# Recognition of a DUF2007 Domain-Containing Protein by a Three-Helix Minibinder

Target: DUF2007 domain-containing protein, from Bacteroidota (possibly one domain of it): MSLPNLVIIYSGTELTANLLKVELEKSGIASYIRNDFNSGLMAGFSGGTPSVVDLCVEEKDVAQAEPIVNEFIEINKD

Starting binder, a minibinder of 69 residues: PSENELIARAYARASEILEKRLAKEGKPDDKEIRRVIDEVFRENGFEEYAPLILRFLVKKMRFLLRKLQ

Every structure here was computed, and every verdict on binding comes from a predicted score for the interface, not from a measurement.

## 1. Trial 1: Glu5→Asp + Tyr11→Phe + Lys59→Tyr

The first trial combined three swaps in the starting binder, which served as the first reference. Glu5, on helix 1, made only slight contact with target Asn18. Tyr11, further along that helix, lay against target Leu19, Val22 and Glu23 and hydrogen-bonded to Glu23. Lys59, on helix 3, rested against target Ile75.

By the model's reckoning, the triple variant was a far weaker binder than the reference, which stayed unchanged. The model settled on no reliable placement for the variant, so its new contacts cannot be read. Phenylalanine lacks the hydroxyl that tyrosine offers to Glu23, which may have contributed, but the three swaps cannot be separated.

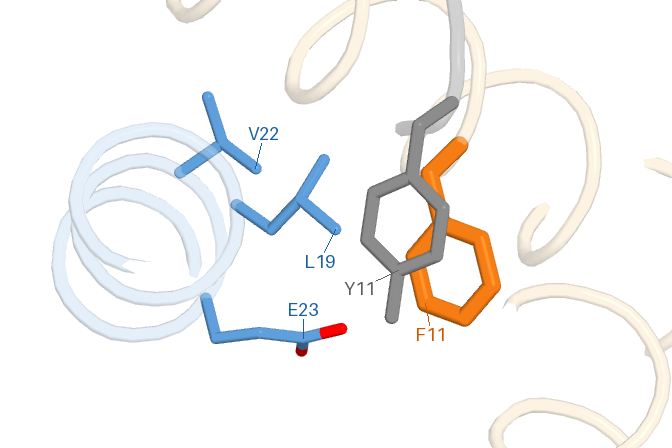
Tyr11→Phe laid onto the earlier design's pose, with the old side chain in gray, the new one in orange and target Leu19, Val22 and Glu23 in blue. In every panel, a dashed line is a polar contact in that particular model; the text counts only contacts that most of the models share.

## 2. Trial 2: Glu19→Asp + Arg55→Tyr

Glu19, near the end of helix 1, formed a salt bridge with target Lys26. Arg55, on helix 3, had no lasting contact with the target.

The predicted consequence of the pair for complex formation was a loss, and neither swap was kept. Asp19 still paired with Lys26, while Tyr55 only grazed target Asp78. Aspartate carries the same charge on a shorter side chain, so the salt bridge may have been held less comfortably; the contacts do not settle which swap did the harm.

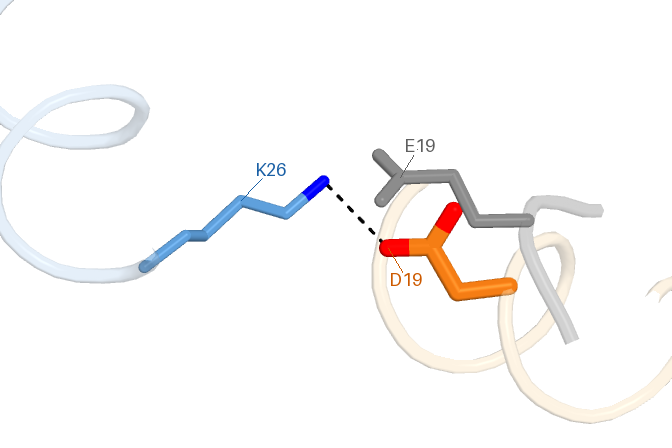
Glu19→Asp beside target Lys26, with the old binder laid onto the new pose.

## 3. Trial 3: Arg9→Asn + Tyr11→Met

Both swaps fell on helix 1. Arg9 had no steady partner on the target in the reference, whereas Tyr11 packed against Leu19, Val22 and Glu23 and hydrogen-bonded to Glu23.

Predicted affinity was flagged as down, and steeply, so the reference stood. Again the model gave no dependable pose from which to read new contacts. Methionine is hydrophobic enough for Leu19 and Val22 but cannot replace the hydrogen bond to Glu23, a plausible part of the loss, though Arg9→Asn was also present.

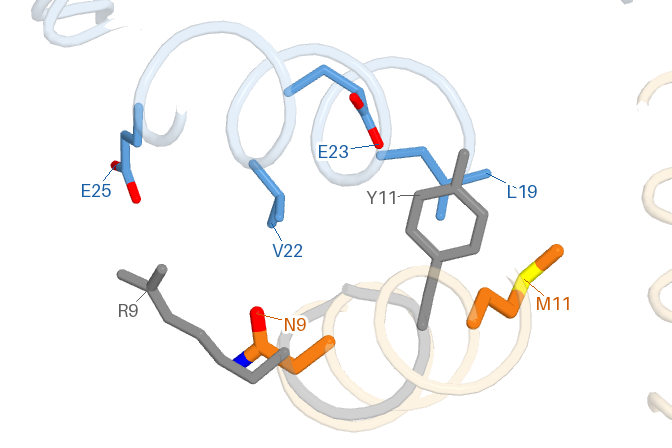
Arg9→Asn and Tyr11→Met, with target Leu19, Val22, Glu23 and Glu25.

## 4. Trial 4: Glu32→Thr

Glu32 sits on helix 2, away from the target, and touched none of its residues.

The Glu32→Thr variant's affinity probably rose above that of the reference, and the swap was carried forward. Thr32 made no target contact either. The interface therefore does not explain the gain; an indirect effect on the binder itself is possible, but nothing here shows one.

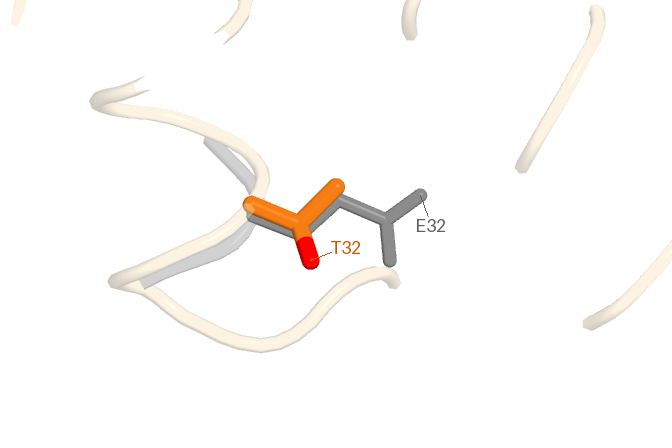
Glu32→Thr on helix 2, where no target residue lies close enough to be drawn.

## 5. Trial 5: Arg66→Lys + Lys67→Arg

These neighbors on helix 3 exchanged one basic residue for another. Arg66 had no steady target contact; Lys67 formed a salt bridge with target Glu71.

Under this pair, binding to the target was predicted to be worse, and the reference kept Arg66 and Lys67. Arg67 preserved the salt bridge to Glu71, and the binder's Ile53 even gained packing on target Leu19. Charge was conserved at both positions, so the listed contacts leave the loss unexplained.

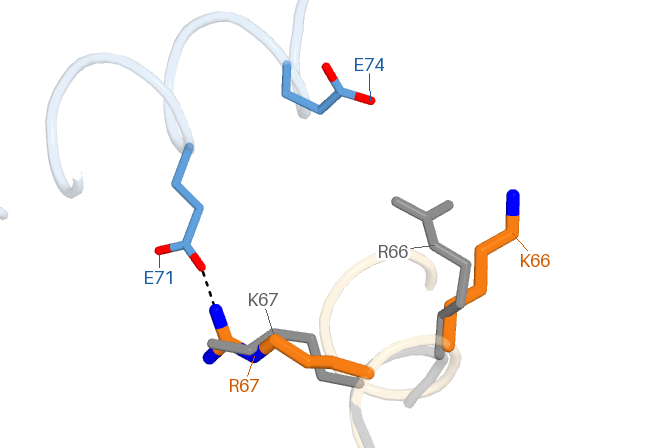
Arg66→Lys and Lys67→Arg, with target Glu71 and Glu74.

## 6. Trial 6: Ile7→Val + Arg13→Glu + Ile37→Val

Ile7, on helix 1, lightly touched target Leu15. Arg13, on the same helix, and Ile37, on helix 2, had no steady target contact.

By the model's reckoning, the triple variant was a stronger binder than the reference, and all three swaps were carried forward. Val7 kept the light touch on Leu15, and the other two new residues stayed clear of the target. Elsewhere, the binder's Ile53 gained packing on Leu19 while Lys59 lost its packing on Ile75. The Ile53 contact, joining two hydrophobic side chains, may have helped, but credit cannot be divided among the swaps.

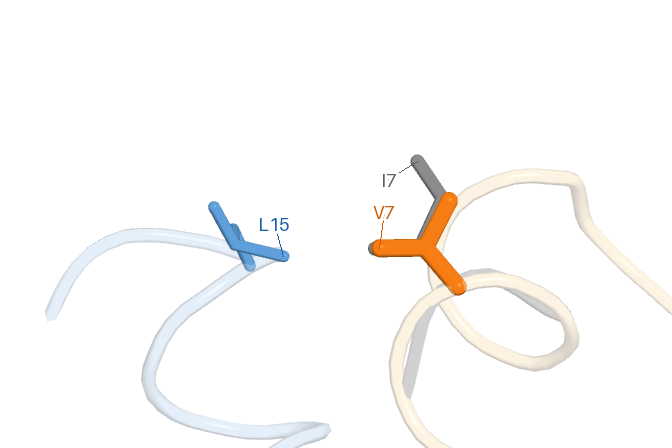
Ile7→Val beside target Leu15.

## 7. Trial 7: Asn4→Met + Phe63→Tyr

Asn4, at the start of helix 1, packed on target Glu14 and Leu15. Phe63, on helix 3, packed on target Glu71, Glu74 and Ile75.

The predicted consequence of this pair for complex formation was a gain, and both swaps joined the reference. Met4 covered the same two residues with a more hydrophobic side chain. Tyr63 stayed against Glu71 and Ile75, lost its packing on Glu74, and gained a hydrogen bond to Glu71. A greasier partner for Leu15 and a polar one for Glu71 would both suit the surface, but the trial does not show which mattered more.

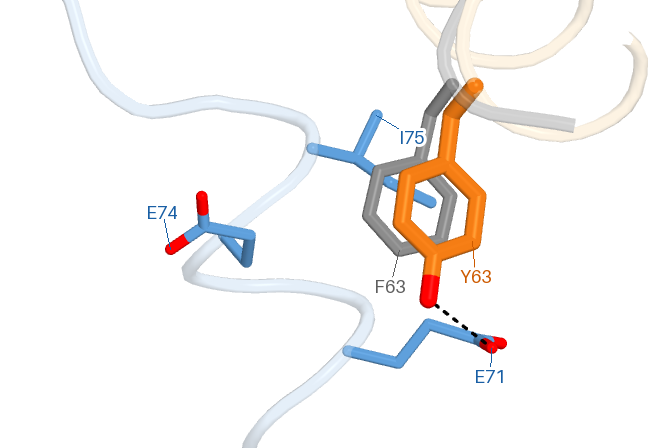
Phe63→Tyr, with target Glu71, Glu74 and Ile75.

## 8. Trial 8: Arg9→Leu + Leu52→Val + Lys67→Tyr

In the current reference, Arg9 on helix 1 packed on target Val22 and formed a salt bridge with Glu25. On helix 3, Leu52 packed on Leu15, and Lys67 formed a salt bridge with Glu71.

Predicted affinity was flagged as down, and none of the three swaps was kept. Leu9 only brushed Val22, Val52 held on to Leu15, and Tyr67 found no steady partner. The likeliest cause is the loss of two basic groups facing acidic target residues, though the swaps were not tested apart.

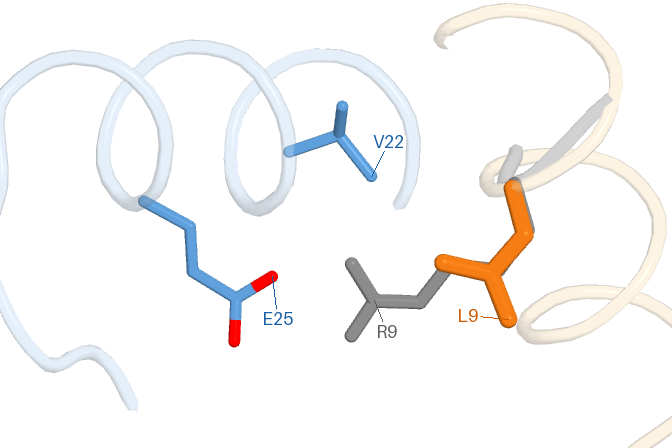
Arg9→Leu, with target Val22 and Glu25.

## 9. Trial 9: Asp29→Ser

Asp29 lies in a loop of the binder and had no steady target contact.

The Asp29→Ser variant's affinity probably stayed level with that of the reference, which retained Asp29. Ser29 did not reach the target either. Exchanging a charged side chain for a small polar one seems to matter little at this distance from the interface.

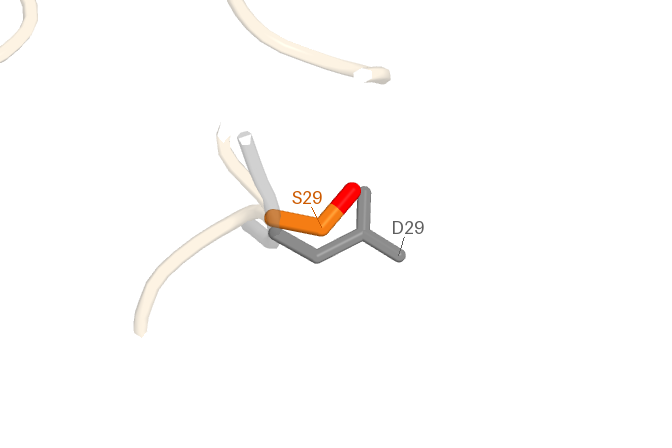
Asp29→Ser in its loop, with no target residue near enough to be drawn.

## 10. Trial 10: Met4→His + Val7→Ile + Tyr11→Asn

All three swaps were on helix 1. Met4 packed on target Glu14 and Leu15, Val7 lightly touched Leu15, and Tyr11 packed on Leu19, Val22 and Glu23 with a hydrogen bond to Glu23.

Under this trio, binding to the target was predicted to be far worse, and the reference was unchanged. His4 added Asn18 to its contacts and Ile7 packed more firmly on Leu15, but Asn11 kept only Leu19. The binder's Ala12 lost Val22, and its Ile53 lost Leu19. Asparagine is smaller than tyrosine and not aromatic, so the thinner contact at position 11 is a reasonable suspect, not an isolated cause.

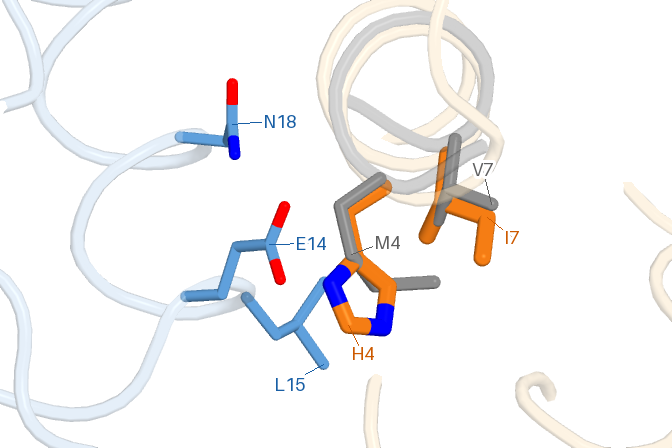
Met4→His and Val7→Ile, with target Glu14, Leu15 and Asn18.

## 11. Trial 11: Arg9→Pro

Arg9, within helix 1, packed on target Val22 and formed a salt bridge with Glu25.

By the model's reckoning, the Arg9→Pro variant was a far weaker binder than the reference, which kept its arginine. Pro9 had no steady target contact, and neighboring Ala8 lost Asn18, Leu19 and Val22. Proline carries no charge and fits poorly inside a helix, so the swap probably cost both the salt bridge and the helix's fit against the target.

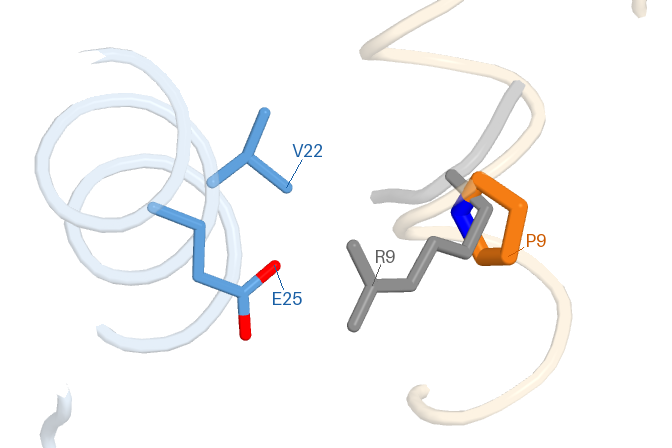
Arg9→Pro, with target Val22 and Glu25.

## 12. Trial 12: Glu19→Asp

Trial 2 had paired this swap with another; here it stood alone. Glu19, on helix 1, formed a salt bridge with target Lys26.

The predicted consequence for complex formation was a large loss, and Glu19 stayed. Asp19 still bridged to Lys26, and the binder's Ser15 gained a hydrogen bond to the same lysine. Meanwhile Ala8 lost Leu19 and Val22, and Phe56 moved off Thr16. The shorter acid may have kept its partner only at the expense of packing elsewhere.

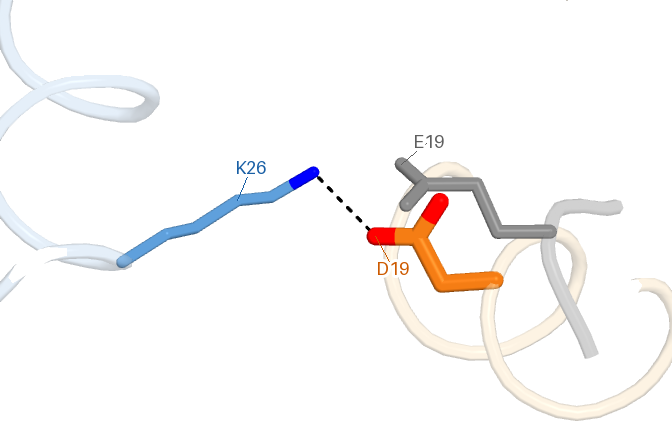
Glu19→Asp beside target Lys26.

## 13. Trial 13: Tyr63→Arg

Tyr63, on helix 3, packed on target Glu71 and Ile75 and hydrogen-bonded to Glu71.

Predicted affinity was flagged as down, and Tyr63 was retained. Arg63 packed on Glu71, Glu74 and Ile75 and replaced the hydrogen bond with a salt bridge to Glu71. However, the binder's Phe56 left Thr16 and Leu19 for Phe72 and Ile75. Opposite charge alone evidently did not suffice in the model; the disturbed packing of Phe56 may be why.

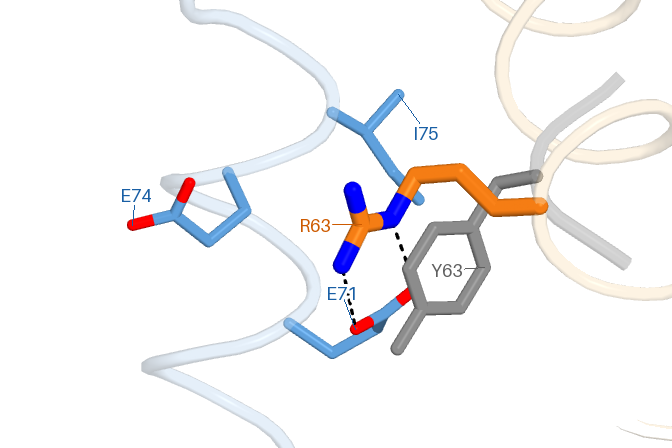
Tyr63→Arg, with target Glu71, Glu74 and Ile75.

## 14. Trial 14: Phe56→Met + Lys59→Ile

Both positions are on helix 3. Phe56 packed on target Thr16, Leu19 and Asn76; Lys59 made only light contact with Ile75, Asn76, Lys77 and Asp78.

The double variant's affinity probably sank far below that of the reference, which kept both residues. Met56 lost Thr16, while Ile59 packed on Ile75. The binder's Leu52 also lost Leu15. Methionine lacks the broad aromatic face of phenylalanine, which may have weakened this patch, but the effect of Lys59→Ile was not separated.

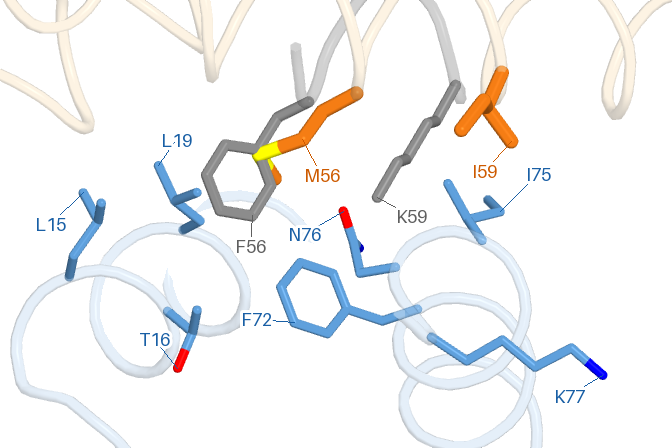
Phe56→Met and Lys59→Ile, with target Leu15, Thr16, Leu19, Phe72, Ile75, Asn76 and Lys77.

## 15. Trial 15: Glu5→Gln

Glu5, on helix 1, made a slight contact with target Asn18.

Under Glu5→Gln, binding to the target was predicted to be unaffected, and the reference kept Glu5. Gln5 made the same slight contact. The two side chains are similar in size, and the negative charge appears to add little beside an uncharged asparagine.

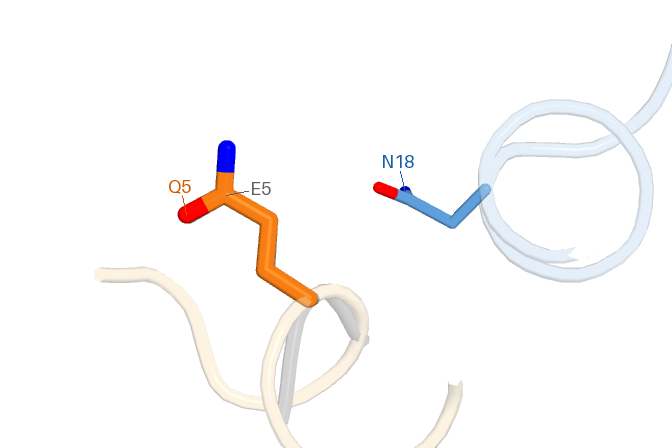
Glu5→Gln beside target Asn18.

## 16. Trial 16: Glu19→Phe + Ile53→Val

Glu19, on helix 1, formed a salt bridge with target Lys26; Ile53, on helix 3, packed on Leu19.

By the model's reckoning, the double variant was a weaker binder than the reference, and neither swap was kept. Phe19 had no steady target contact, and Val53 only skimmed Leu15 and Leu19. A lost charge pair and a smaller hydrophobic side chain are both plausible causes.

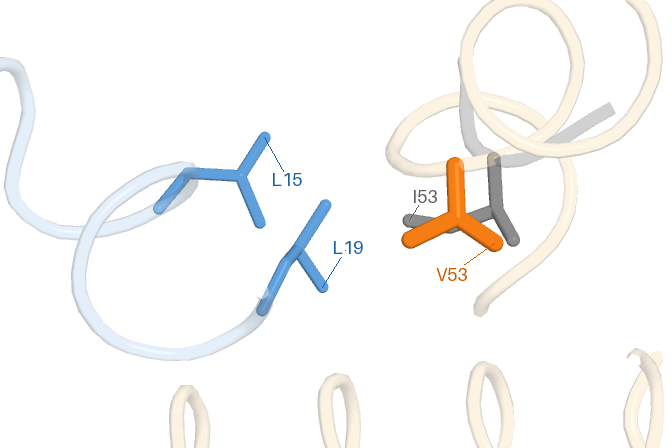
Ile53→Val, with target Leu15 and Leu19.

## 17. Trial 17: Glu5→Val + Ile53→Thr

Glu5, on helix 1, slightly touched target Asn18, and Ile53, on helix 3, packed on Leu19.

The predicted consequence for complex formation was a loss, and the reference stood. Val5 kept its slight touch, but Thr53 had no steady contact. New contacts elsewhere, including a salt bridge from the binder's Lys59 to target Asp78, did not compensate. Threonine is smaller and more polar than isoleucine, a poorer match for Leu19.

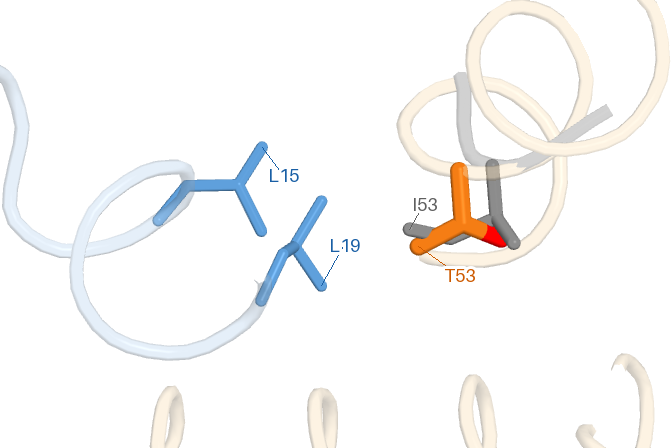
Ile53→Thr, with target Leu15 and Leu19.

## 18. Trial 18: Met4→Gly + Arg9→Asn

On helix 1, Met4 packed on target Glu14 and Leu15, while Arg9 packed on Val22 and formed a salt bridge with Glu25.

Predicted affinity was flagged as down, and both original residues stayed. Gly4 retained only a faint touch on Asn18, and Asn9 merely brushed Val22. Glycine has no side chain to cover Leu15, and asparagine has no charge to pair with Glu25; either could account for the loss.

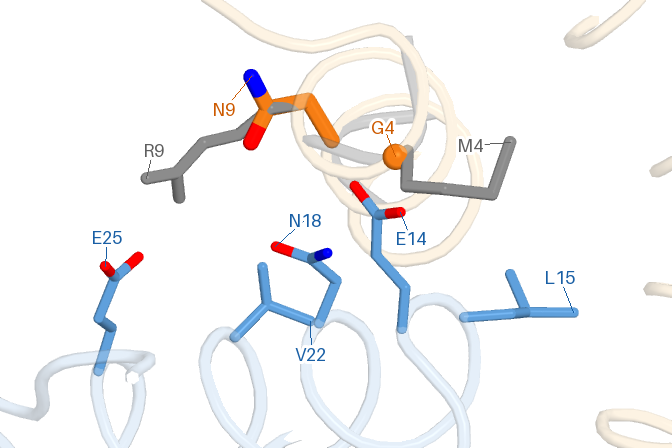
Met4→Gly and Arg9→Asn, with target Glu14, Leu15, Asn18, Val22 and Glu25.

## 19. Trial 19: Tyr11→Phe

This swap, part of Trial 1, was now made alone. Tyr11, on helix 1, packed on target Leu19, Val22 and Glu23 and hydrogen-bonded to Glu23.

The Tyr11→Phe variant's affinity probably sank below that of the reference, so Tyr11 stayed. Phe11 packed only on Leu19, and the binder's Ala8 and Ala12 lost Val22 while Ile53 lost Leu19. Since the swap removes only a hydroxyl, the missing hydrogen bond to Glu23 is the likely starting point.

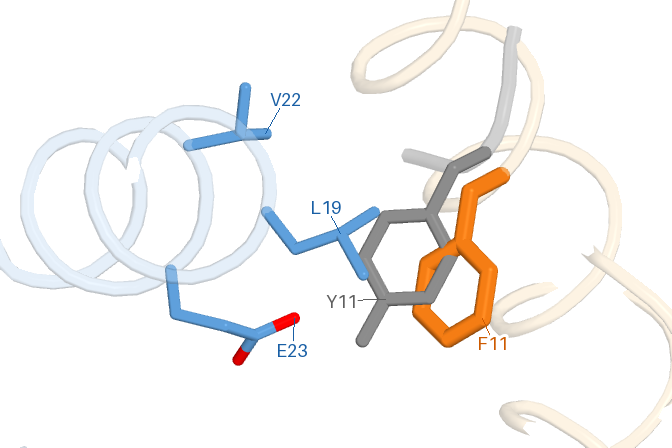
Tyr11→Phe, with target Leu19, Val22 and Glu23.

## The final design and what this target wants

The last reference, the best of the series, carried Asn4→Met, Ile7→Val, Arg13→Glu, Glu32→Thr, Ile37→Val and Phe63→Tyr. It was predicted to bind far better than the starting binder.

Final binder: PSEMELVARAYAEASEILEKRLAKEGKPDDKTIRRVVDEVFRENGFEEYAPLILRFLVKKMRYLLRKLQ

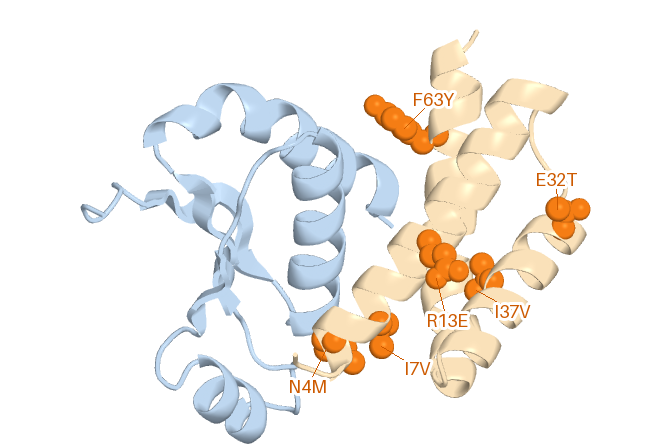
The whole final complex, with the target in pale blue, the binder in pale orange and the side chains that differ from the start as orange spheres.

The predictions favor a binder that lays helices 1 and 3 against a hydrophobic strip of the target, Leu15, Leu19, Val22 and Ile75, while answering the charges around it.

On helix 1, position 11 wants tyrosine: it covers Leu19 and Val22 and hydrogen-bonds to Glu23, and even phenylalanine alone was predicted to be worse. Position 19 wants glutamate for Lys26; aspartate alone cost much despite keeping the salt bridge. Position 9 favors arginine, which reaches Val22 and Glu25, and proline should be avoided there. Methionine suits position 4 beside Leu15, although its replacements were always tested in company. Alanines 8 and 12 pack closely on the target but were never varied.

On helix 3, position 63 favors tyrosine over arginine, and its advantage over phenylalanine was seen only alongside Asn4→Met. Isoleucine at 53 and phenylalanine at 56 appear to suit Leu19, with the caution that their replacements also came in combinations. Lysine at 67 pairs with Glu71; even arginine, swapped in together with Arg66→Lys, gave no benefit. Lys60, untested, pairs with Glu23.

Away from the contacts, Asp29→Ser changed nothing, yet Glu32→Thr brought a predicted gain that the interface does not explain. Such positions deserve testing, but with modest confidence in any reason given.